Client: Which surface of septicolysin, a bacterial protein, does this nanobody cover?
Target sequence: MKLAEALNLRADLNKRISQLRMRLLSNAKVQENDVPAEDPEDLITELNQCLIEFEEIIGRINTTNCKTFYNDMSITELLAKRDAMALKASILRDFLVSASEKIDRYSNKEIRILSTVDVRKFQIEVDKISKELRQLDTKLQELNWTTELL
Starting nanobody: QVQLQESGGGLVQAGGSLRLSCTVSGRTSDNYALGWFRQAAGKGREFVAAMRWISEATYHTDSVKGRFTISKDSAKNTMYLQMNSLKPEDTAVYYCAHAEINGFQFGFGDFDNWGQGTQVTVSS

Computed backbone of the complex, before any changes:
């Protein structure tokens, strides 16, 4: 099984578990002398089986991530780098927007409000980080399809 | 709560073009993926294209590669799907979807917030 297929199985199990939760709640009570539409004991049995599979698939995904490497970094470490780079890119884009806004002064004293940075130079740096993040995102998705689940 | 609003569907002749829009609101993180899925009558929902919001990394299913282009306008919190060279087989309800990325190993099955859908009909 490929890592991408394991991620899909995890998602499918999450959906099944969510549906079983709702079915259990819908069958928790009945009118006197009625029976529930579905037997709660059967639903609990199915839920327990789904949870066994869910525990196993998550454990195997995490083990695979820790033991699969690209450029001397595990998938676990690459995911951490992705999230840190994404946060950096988001923050720096917001900063650059603020620094690049039109200097249109609403001061009664006509005081100029100026950028604290060389906007053009800083834009080049932000673009570089964004390109590196895109390459990392693309590589992580490729690893999902090329990595065998352990 | 993340909320998604699609627009831009309609009727178009084969070979024509449409642009779908999806506006995102109610989110607290920028680190997410937006995707386009479609469901033809009597069929399951299928993946069309996705984009990572921050990186702008894009993914397309093979049947739309080269014809459909995903893009964004960050100021409007809006993703676009430009659909060119439309075929009758592209007729479906198109759904926008959202998936959280931050702290999470994302797979394409992990889209869990959906819009209401917009109908695209391609006549021969």
């Amino acid at each position: 099984m490929k890592l991408a297929e394991a991620l899909n199985l995890r998602a499918d199990l999450n959906k099944r578990i969510s549906q079983l939760r709702m079915r259990l709640l819908s069958n928790a009570k009945v009118q006197e002398n009625d029976v529930p539409a579905e037997d709660p004991e059967d639903l609990i049995t199915e839920l327990n089986q789904c949870l066994i599979e869910f525990e196993e698939i998550i454990g195997r995904i995490n083990t695979t991530n820790c033991k699969t490497f690209y450029n001397d970094m595990s998938i676990t470490e690459l995911l951490a780098k992705r999230d840190a780079m994404a946060l950096k890119a988001s923050i720096l884009r917001d900063f650059l927007v603020s620094a690049s806004e039109k200097i249109d002064r609403y001061s009664n004293k006509e005081i100029r409000i100026l950028s604290t940075v060389d906007v053009r130079k800083f834009q080049i740096e932000v673009d570089k980080i964004s390109k590196e993040l895109r390459q990392l995102d693309t590589k992580l998705q490729e690893l999902n399809w090329t990595t065998e689940l352990l | 709560q993340v909320q998604l609003q699609e627009s831009g569907g309609g009727l178009v002749q084969a070979g024509g073009s449409l642009r779908l829009s999806c506006t995102v609101s109610g989110r607290t993180s920028d680190n997410y993926a937006l995707g386009w899925f479609r469901q033809a009558a009597g069929k399951g929902r299928e993946f069309v294209a996705a984009m990572r919001w921050i990186s702008e990394a894009t993914y397309h299913t093979d049947s739309v590669k080269g014809r459909f282009t995903i893009s964004k306008d960050s100021a409007k919190n809006t993703m676009y799907l430009q659909m060119n060279s439309l075929k009758p087989e592209d007729t479906a309800v198109y759904y926008c979807a959202h998936a959280e990325i931050n702290g999470f190993q994302f797979g394409f099955g992990d889209f869990d917030n959906w819009g209401q859908g917009t109908q695209v009909t391609v006549s021969s």

Consultant: It covers a face built from several helices. The nanobody's CDR1 lies by target Asp83 and Ser90, CDR2 along Leu133 to Gln141, and CDR3 across Arg10, Arg82 and Gln141. Numbering is sequential along each chain, not by an antibody scheme. Every structure and outcome here is predicted, and no binding is measured.

Client: How does Ser55Ile/Phe108His fare against the starting design, our incumbent?

Consultant: Far worse, by prediction. In CDR2, Ser55 hydrogen-bonds to target Asp137, which isoleucine cannot do, while CDR3's Phe108 rests on target Gln141. The candidate has no reliable pose, and either change could be responsible.

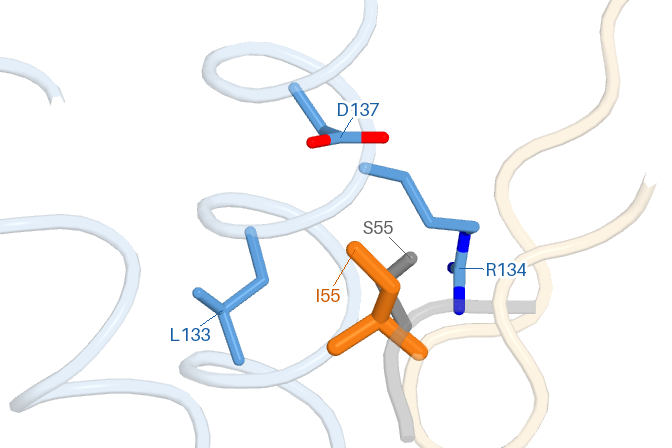
Ser55Ile beside target Leu133, Arg134 and Asp137, with the old side chain gray, the new one orange and target residues blue. In every panel, a dashed line is a polar contact in that particular model; a bond that most other predictions lack is treated as absent in the text.

Client: Does Gly107Tyr/Gly109Phe give the target a stronger partner?

Consultant: No, a much weaker one is predicted. In CDR3, Gly107 grazes target Leu7 and the Gly109 backbone hydrogen-bonds to target Asn8. With rings there, no convincing pose emerges, perhaps because the loop lacks room or needs glycine's flexibility.

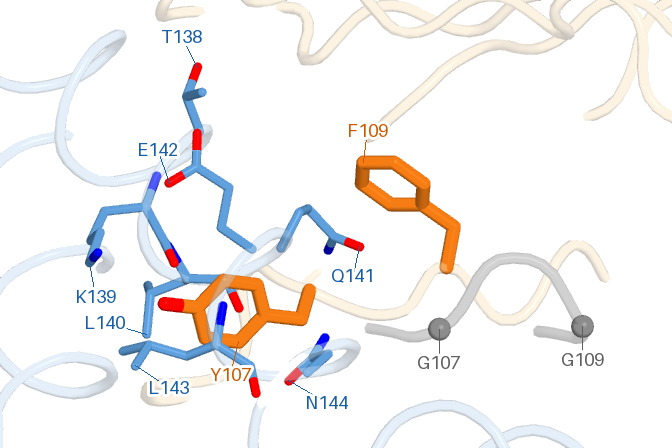
Gly107Tyr/Gly109Phe laid onto the earlier pose, with target Thr138 through Asn144.

Client: Does Phe106Asn improve or worsen binding?

Consultant: Neither; it looks neutral in the model. This CDR3 position loses its backbone hydrogen bond to target Gln141 and only brushes the surface. The binder's Phe108 gains a backbone bond to target Asn8, which may compensate.

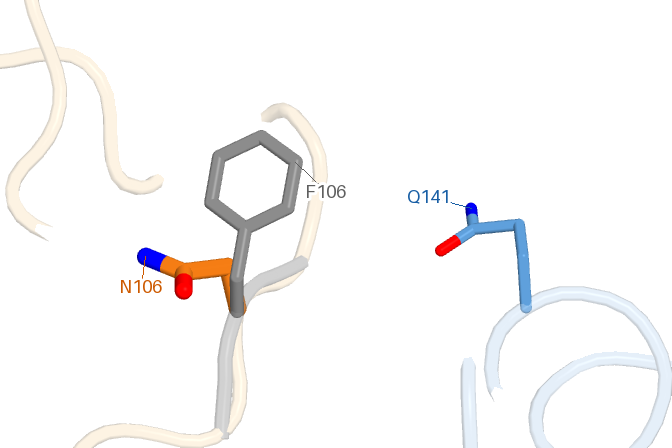
Phe106Asn beside target Gln141.

Client: Does Phe106Trp disrupt the association?

Consultant: No, it is predicted to promote it, so this candidate becomes the incumbent. Tryptophan keeps the backbone bond to target Gln141 and also packs against that residue, plausibly through its broader ring. The binder's Asp30 and Ile54 gain packing on target Ser90.

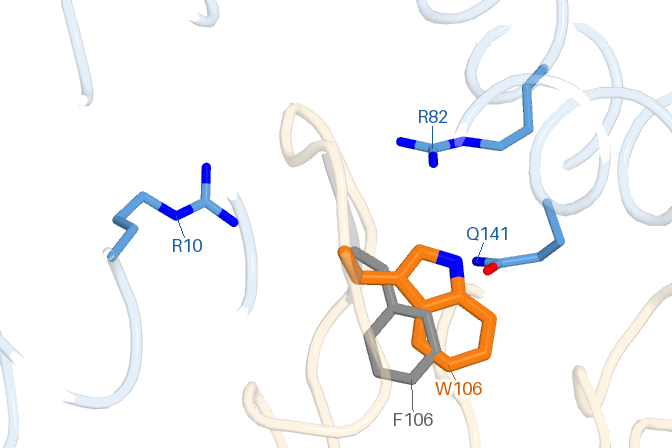
Phe106Trp with target Arg10, Arg82 and Gln141.

Client: Should Asn102His be avoided?

Consultant: Yes, predicted binding drops. Both side chains at this CDR3 position merely skim target Asp83, so the contacts don't explain the loss.

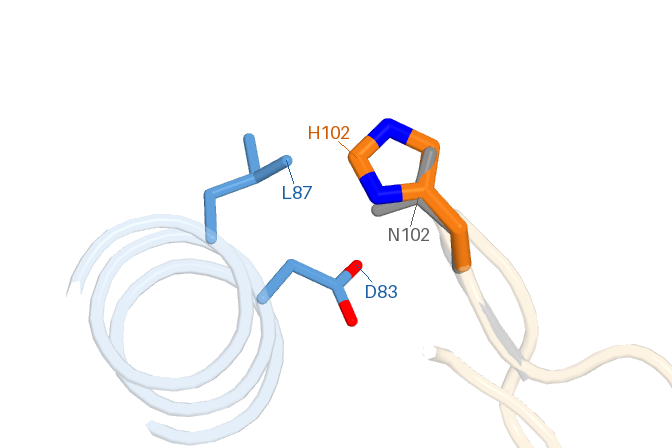
Asn102His near target Asp83 and Leu87.

Client: How does Phe108Pro compare with the incumbent?

Consultant: It fares worse in the model. Phe108 here lightly touches target Asn8 and Gln141, and proline reaches only Asn8. Losing the ring or constraining the CDR3 backbone may outweigh the binder's new Ile54 contact with target Arg93.

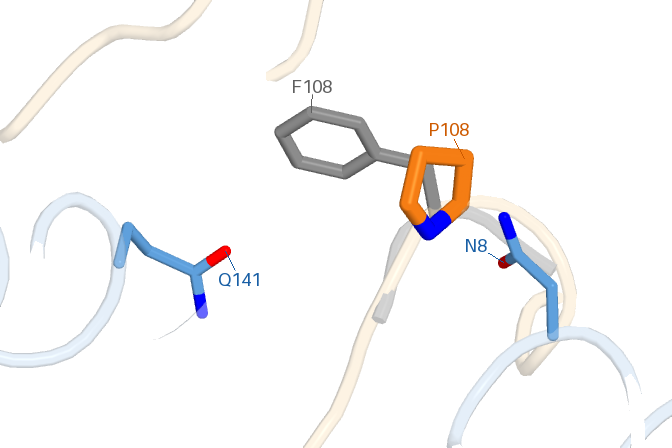
Phe108Pro with target Asn8 and Gln141.

Client: Would Tyr59Ile make a stronger partner?

Consultant: No, a far weaker one, as computed. At the end of CDR2, Tyr59 hydrogen-bonds to the backbone of target Asp137 and lies against Gln141. Isoleucine leaves no dependable pose, possibly because a short, branched chain cannot replace the flat ring.

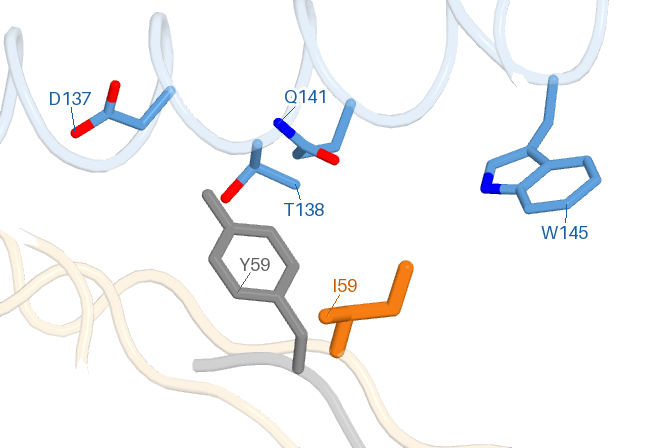
Tyr59Ile with target Asp137, Thr138, Gln141 and Trp145.

Client: Does Ile54Phe/Asp110Asn help or harm binding?

Consultant: It harms predicted binding severely. CDR2's Ile54 nestles against target Ala86, Ser90 and Leu133, and CDR3's Asp110 forms a salt bridge with target Arg10. The candidate finds no settled pose. Crowding by the ring, loss of the charge, or both could be the cause.

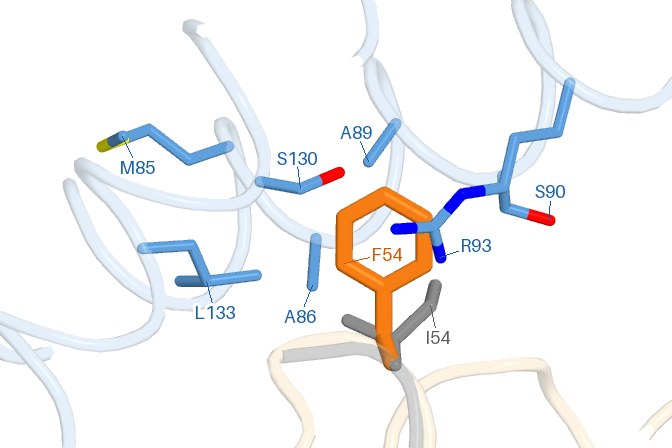
Ile54Phe laid onto the earlier pose, with target residues including Ala86, Ser90, Arg93 and Leu133.

Client: Is the association disrupted by Gly109Ala?

Consultant: Yes, it is predicted to weaken. In the incumbent, Gly109 just grazes target Asn8 and Ala11. Alanine packs against Asn8, and the binder's Phe108 settles on target Gln141, yet the added contact doesn't help. The loop may need a backbone shape that glycine adopts more easily.

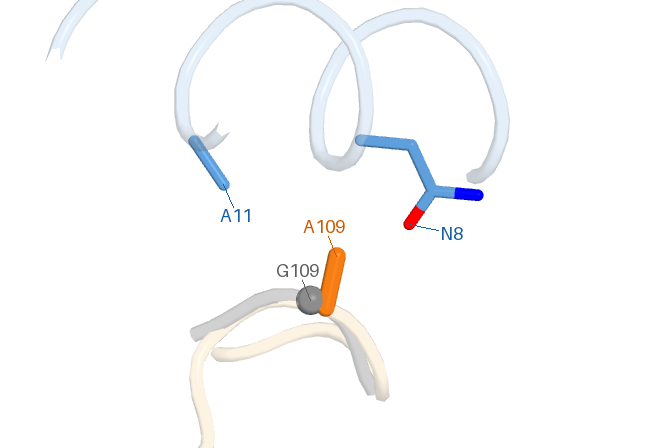
Gly109Ala beside target Asn8 and Ala11.

Client: Is Gly109Leu a change to avoid?

Consultant: Yes, computed binding falls sharply. Where glycine sits close to target Asn8 and Ala11, leucine yields no trustworthy pose. Since it does worse than alanine, space is probably limited too.

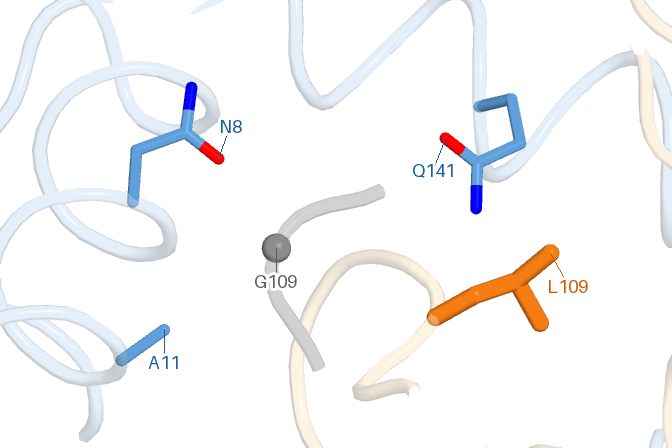
Gly109Leu laid onto the earlier pose, with target Asn8, Ala11 and Gln141.

Client: How does Ala99Val fare?

Consultant: Better, by prediction, and it joins Trp106 in the incumbent. Neither residue at this position, near the base of CDR3, makes steady contact with the target. The binder's Phe108 gains packing on target Gln141, while CDR1 loses contacts, including Asn31's hydrogen bond to target Asp83. Valine may brace the loop, but the contacts don't establish that.

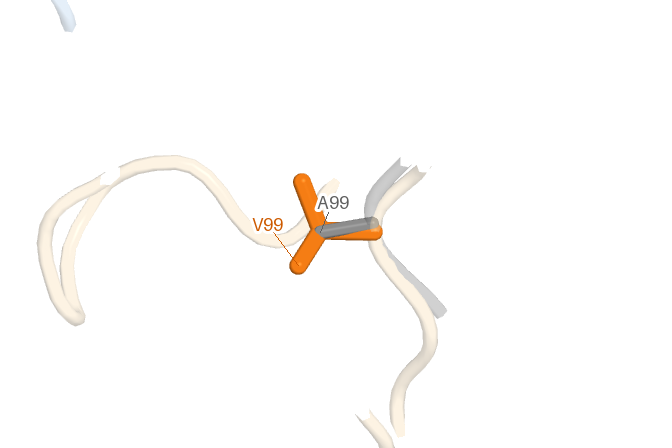
Ala99Val, with no target residue close enough to be drawn.

Client: Does the target get a stronger partner from Ala57Arg/Phe108Tyr?

Consultant: No, the modelled partner is much weaker. CDR2's Ala57 packs against target Arg134, and Phe108 against target Gln141; the candidate has no credible pose. A bulky positive residue facing Arg134 is a plausible cause, though tyrosine's added hydroxyl cannot be ruled out.

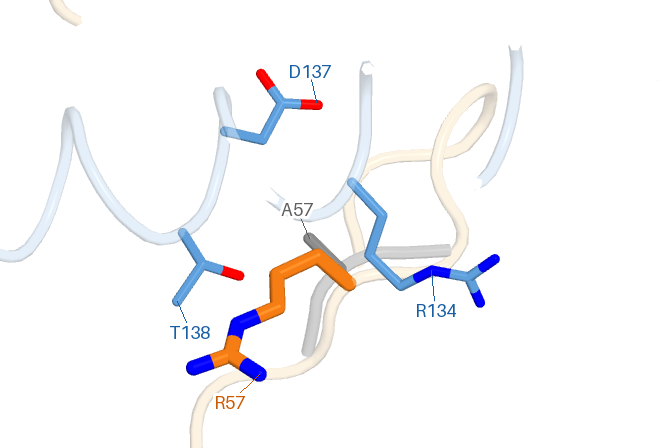
Ala57Arg laid onto the earlier pose, with target Arg134, Asp137 and Thr138.

Client: Does Asp110Lys improve binding or worsen it?

Consultant: It worsens predicted binding greatly. Lysine replaces the salt bridge partner of target Arg10 with a like charge, and no reliable pose remains. Together with the earlier candidate carrying Asn110, this suggests the position needs a negative charge.

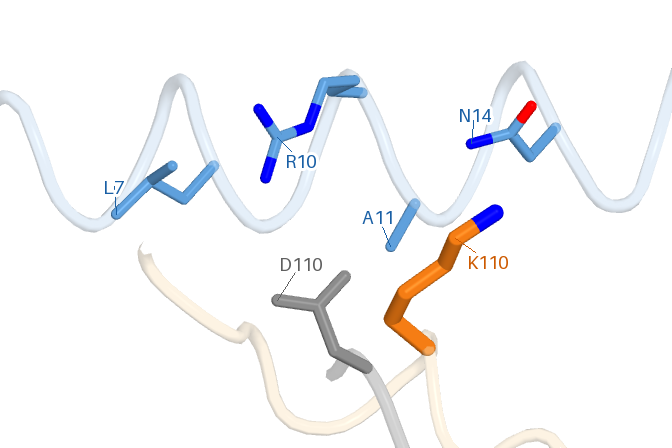
Asp110Lys with target Leu7, Arg10, Ala11 and Asn14.

Client: Does Tyr59Phe/Ile101Val disrupt the association?

Consultant: No, the modelled association improves, and both changes enter the incumbent. Phe59 gives up the hydrogen bond to target Asp137 but packs on Thr138 as well as Gln141. In CDR3, Val101 keeps isoleucine's packing and backbone bond with target Arg82. The binder's Asn31 also regains its bond to target Asp83. This candidate alone cannot show which change helps.

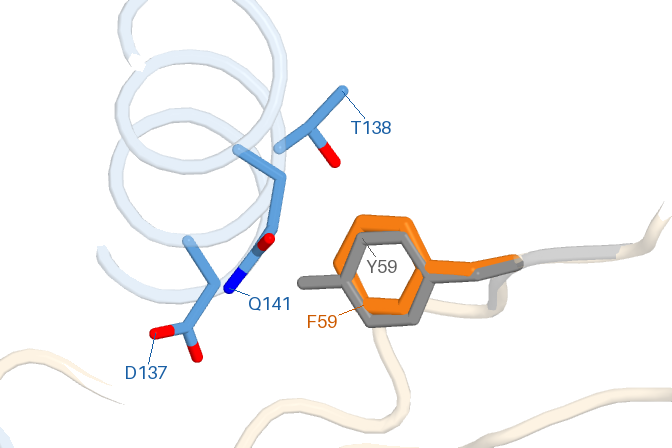
Tyr59Phe with target Asp137, Thr138 and Gln141.

Client: Should Ser55Gln be avoided?

Consultant: Yes, binding is expected to drop. Glutamine keeps serine's packing on target Leu133 and Arg134 and its hydrogen bonds to Arg134 and Asp137, so the contacts offer no explanation. A longer chain may simply be costlier to hold in place.

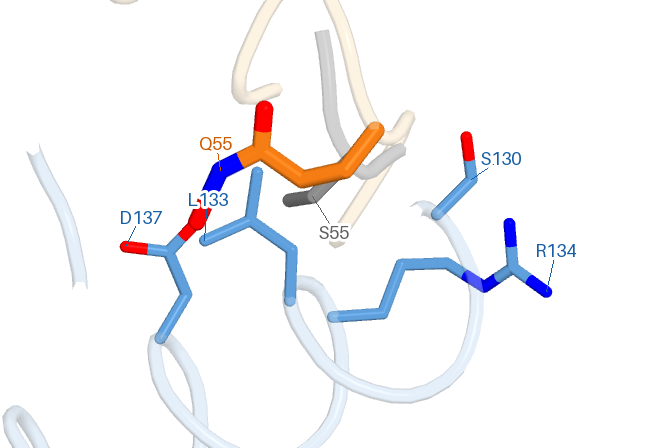
Ser55Gln with target Ser130, Leu133, Arg134 and Asp137.

Client: How does the reversal Phe59Tyr compare?

Consultant: About equally in the model, so Phe59 stays. The bond to the target's Asp137 backbone returns, but packing on Thr138 goes, as do the binder's Gln105 bond to target Asn144 and Trp106 packing on target Gln141. The ring therefore seems to matter more than the hydroxyl, and Val101 probably accounts for the earlier gain.

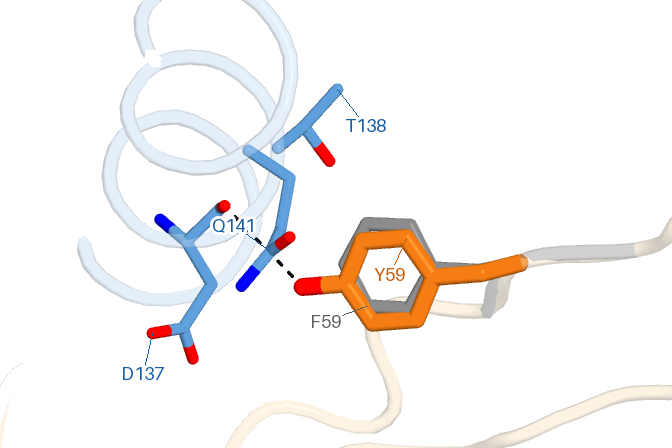
Phe59Tyr with target Asp137, Thr138 and Gln141.

Client: Does Glu56Asn make a stronger partner?

Consultant: No, an equivalent one is predicted, and Glu56 stays. Both residues at this CDR2 position only brush target Arg134, so the charge appears to add little. The binder's Ser55 loses its backbone bond to Arg134 without evident cost.

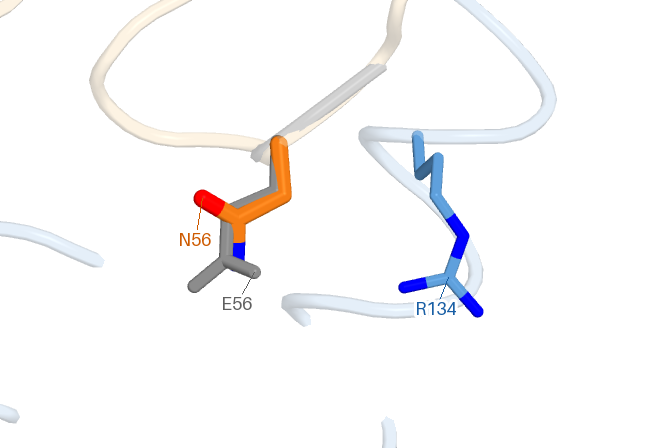
Glu56Asn beside target Arg134.

Client: Does Glu56Tyr improve or worsen binding?

Consultant: Neither; predicted binding holds steady and the incumbent stands. Tyrosine also just skims target Arg134, which suggests a tolerant position at the edge of the interface.

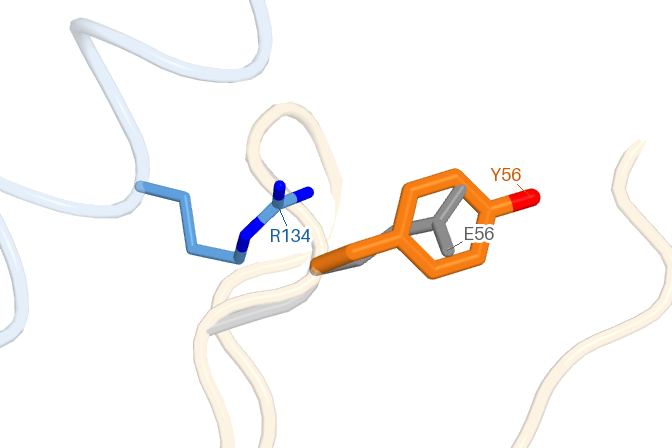
Glu56Tyr beside target Arg134.

Client: Which design is best overall?

Consultant: The one carrying Tyr59Phe/Ala99Val/Ile101Val/Phe106Trp. It is predicted to bind far better than the starting nanobody, with a confidently modelled interface.
Final sequence: QVQLQESGGGLVQAGGSLRLSCTVSGRTSDNYALGWFRQAAGKGREFVAAMRWISEATFHTDSVKGRFTISKDSAKNTMYLQMNSLKPEDTAVYYCAHVEVNGFQWGFGDFDNWGQGTQVTVSS

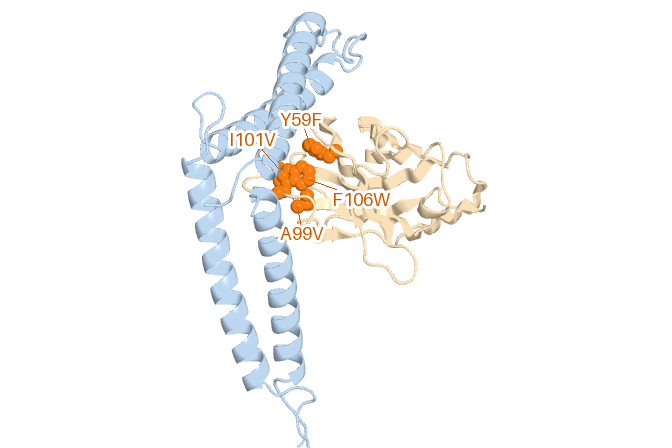
The final complex, with the target pale blue, the binder pale orange and side chains that differ from the start as orange spheres.

Client: What does this target want from a binder?

Consultant: The predictions favor a CDR3 anchored by backbone hydrogen bonds from positions 101 and 103 to 106 to target Arg10, Arg82, Asp83 and Gln141, with an acidic residue at 110 facing Arg10. They favor aromatic rings around target Gln141: phenylalanine or tyrosine at binder position 59, tryptophan at 106 and phenylalanine at 108. Valine suits 99 and probably 101.

In CDR2, a small polar residue at 55 suits target Asp137, which also forms a salt bridge with the binder's Arg52. Ile54 and Ala57 fit closely against the helices, though they are changed only alongside other positions. In CDR1, Asp30 and Asn31 hydrogen-bond to target Ser90 and Asp83. Binder position 56 tolerates varied side chains.

The predictions argue against replacing the binder's Gly109, reversing the charge at 110, removing the ring at 59, enlarging Ser55, or placing histidine at 102 or proline at 108.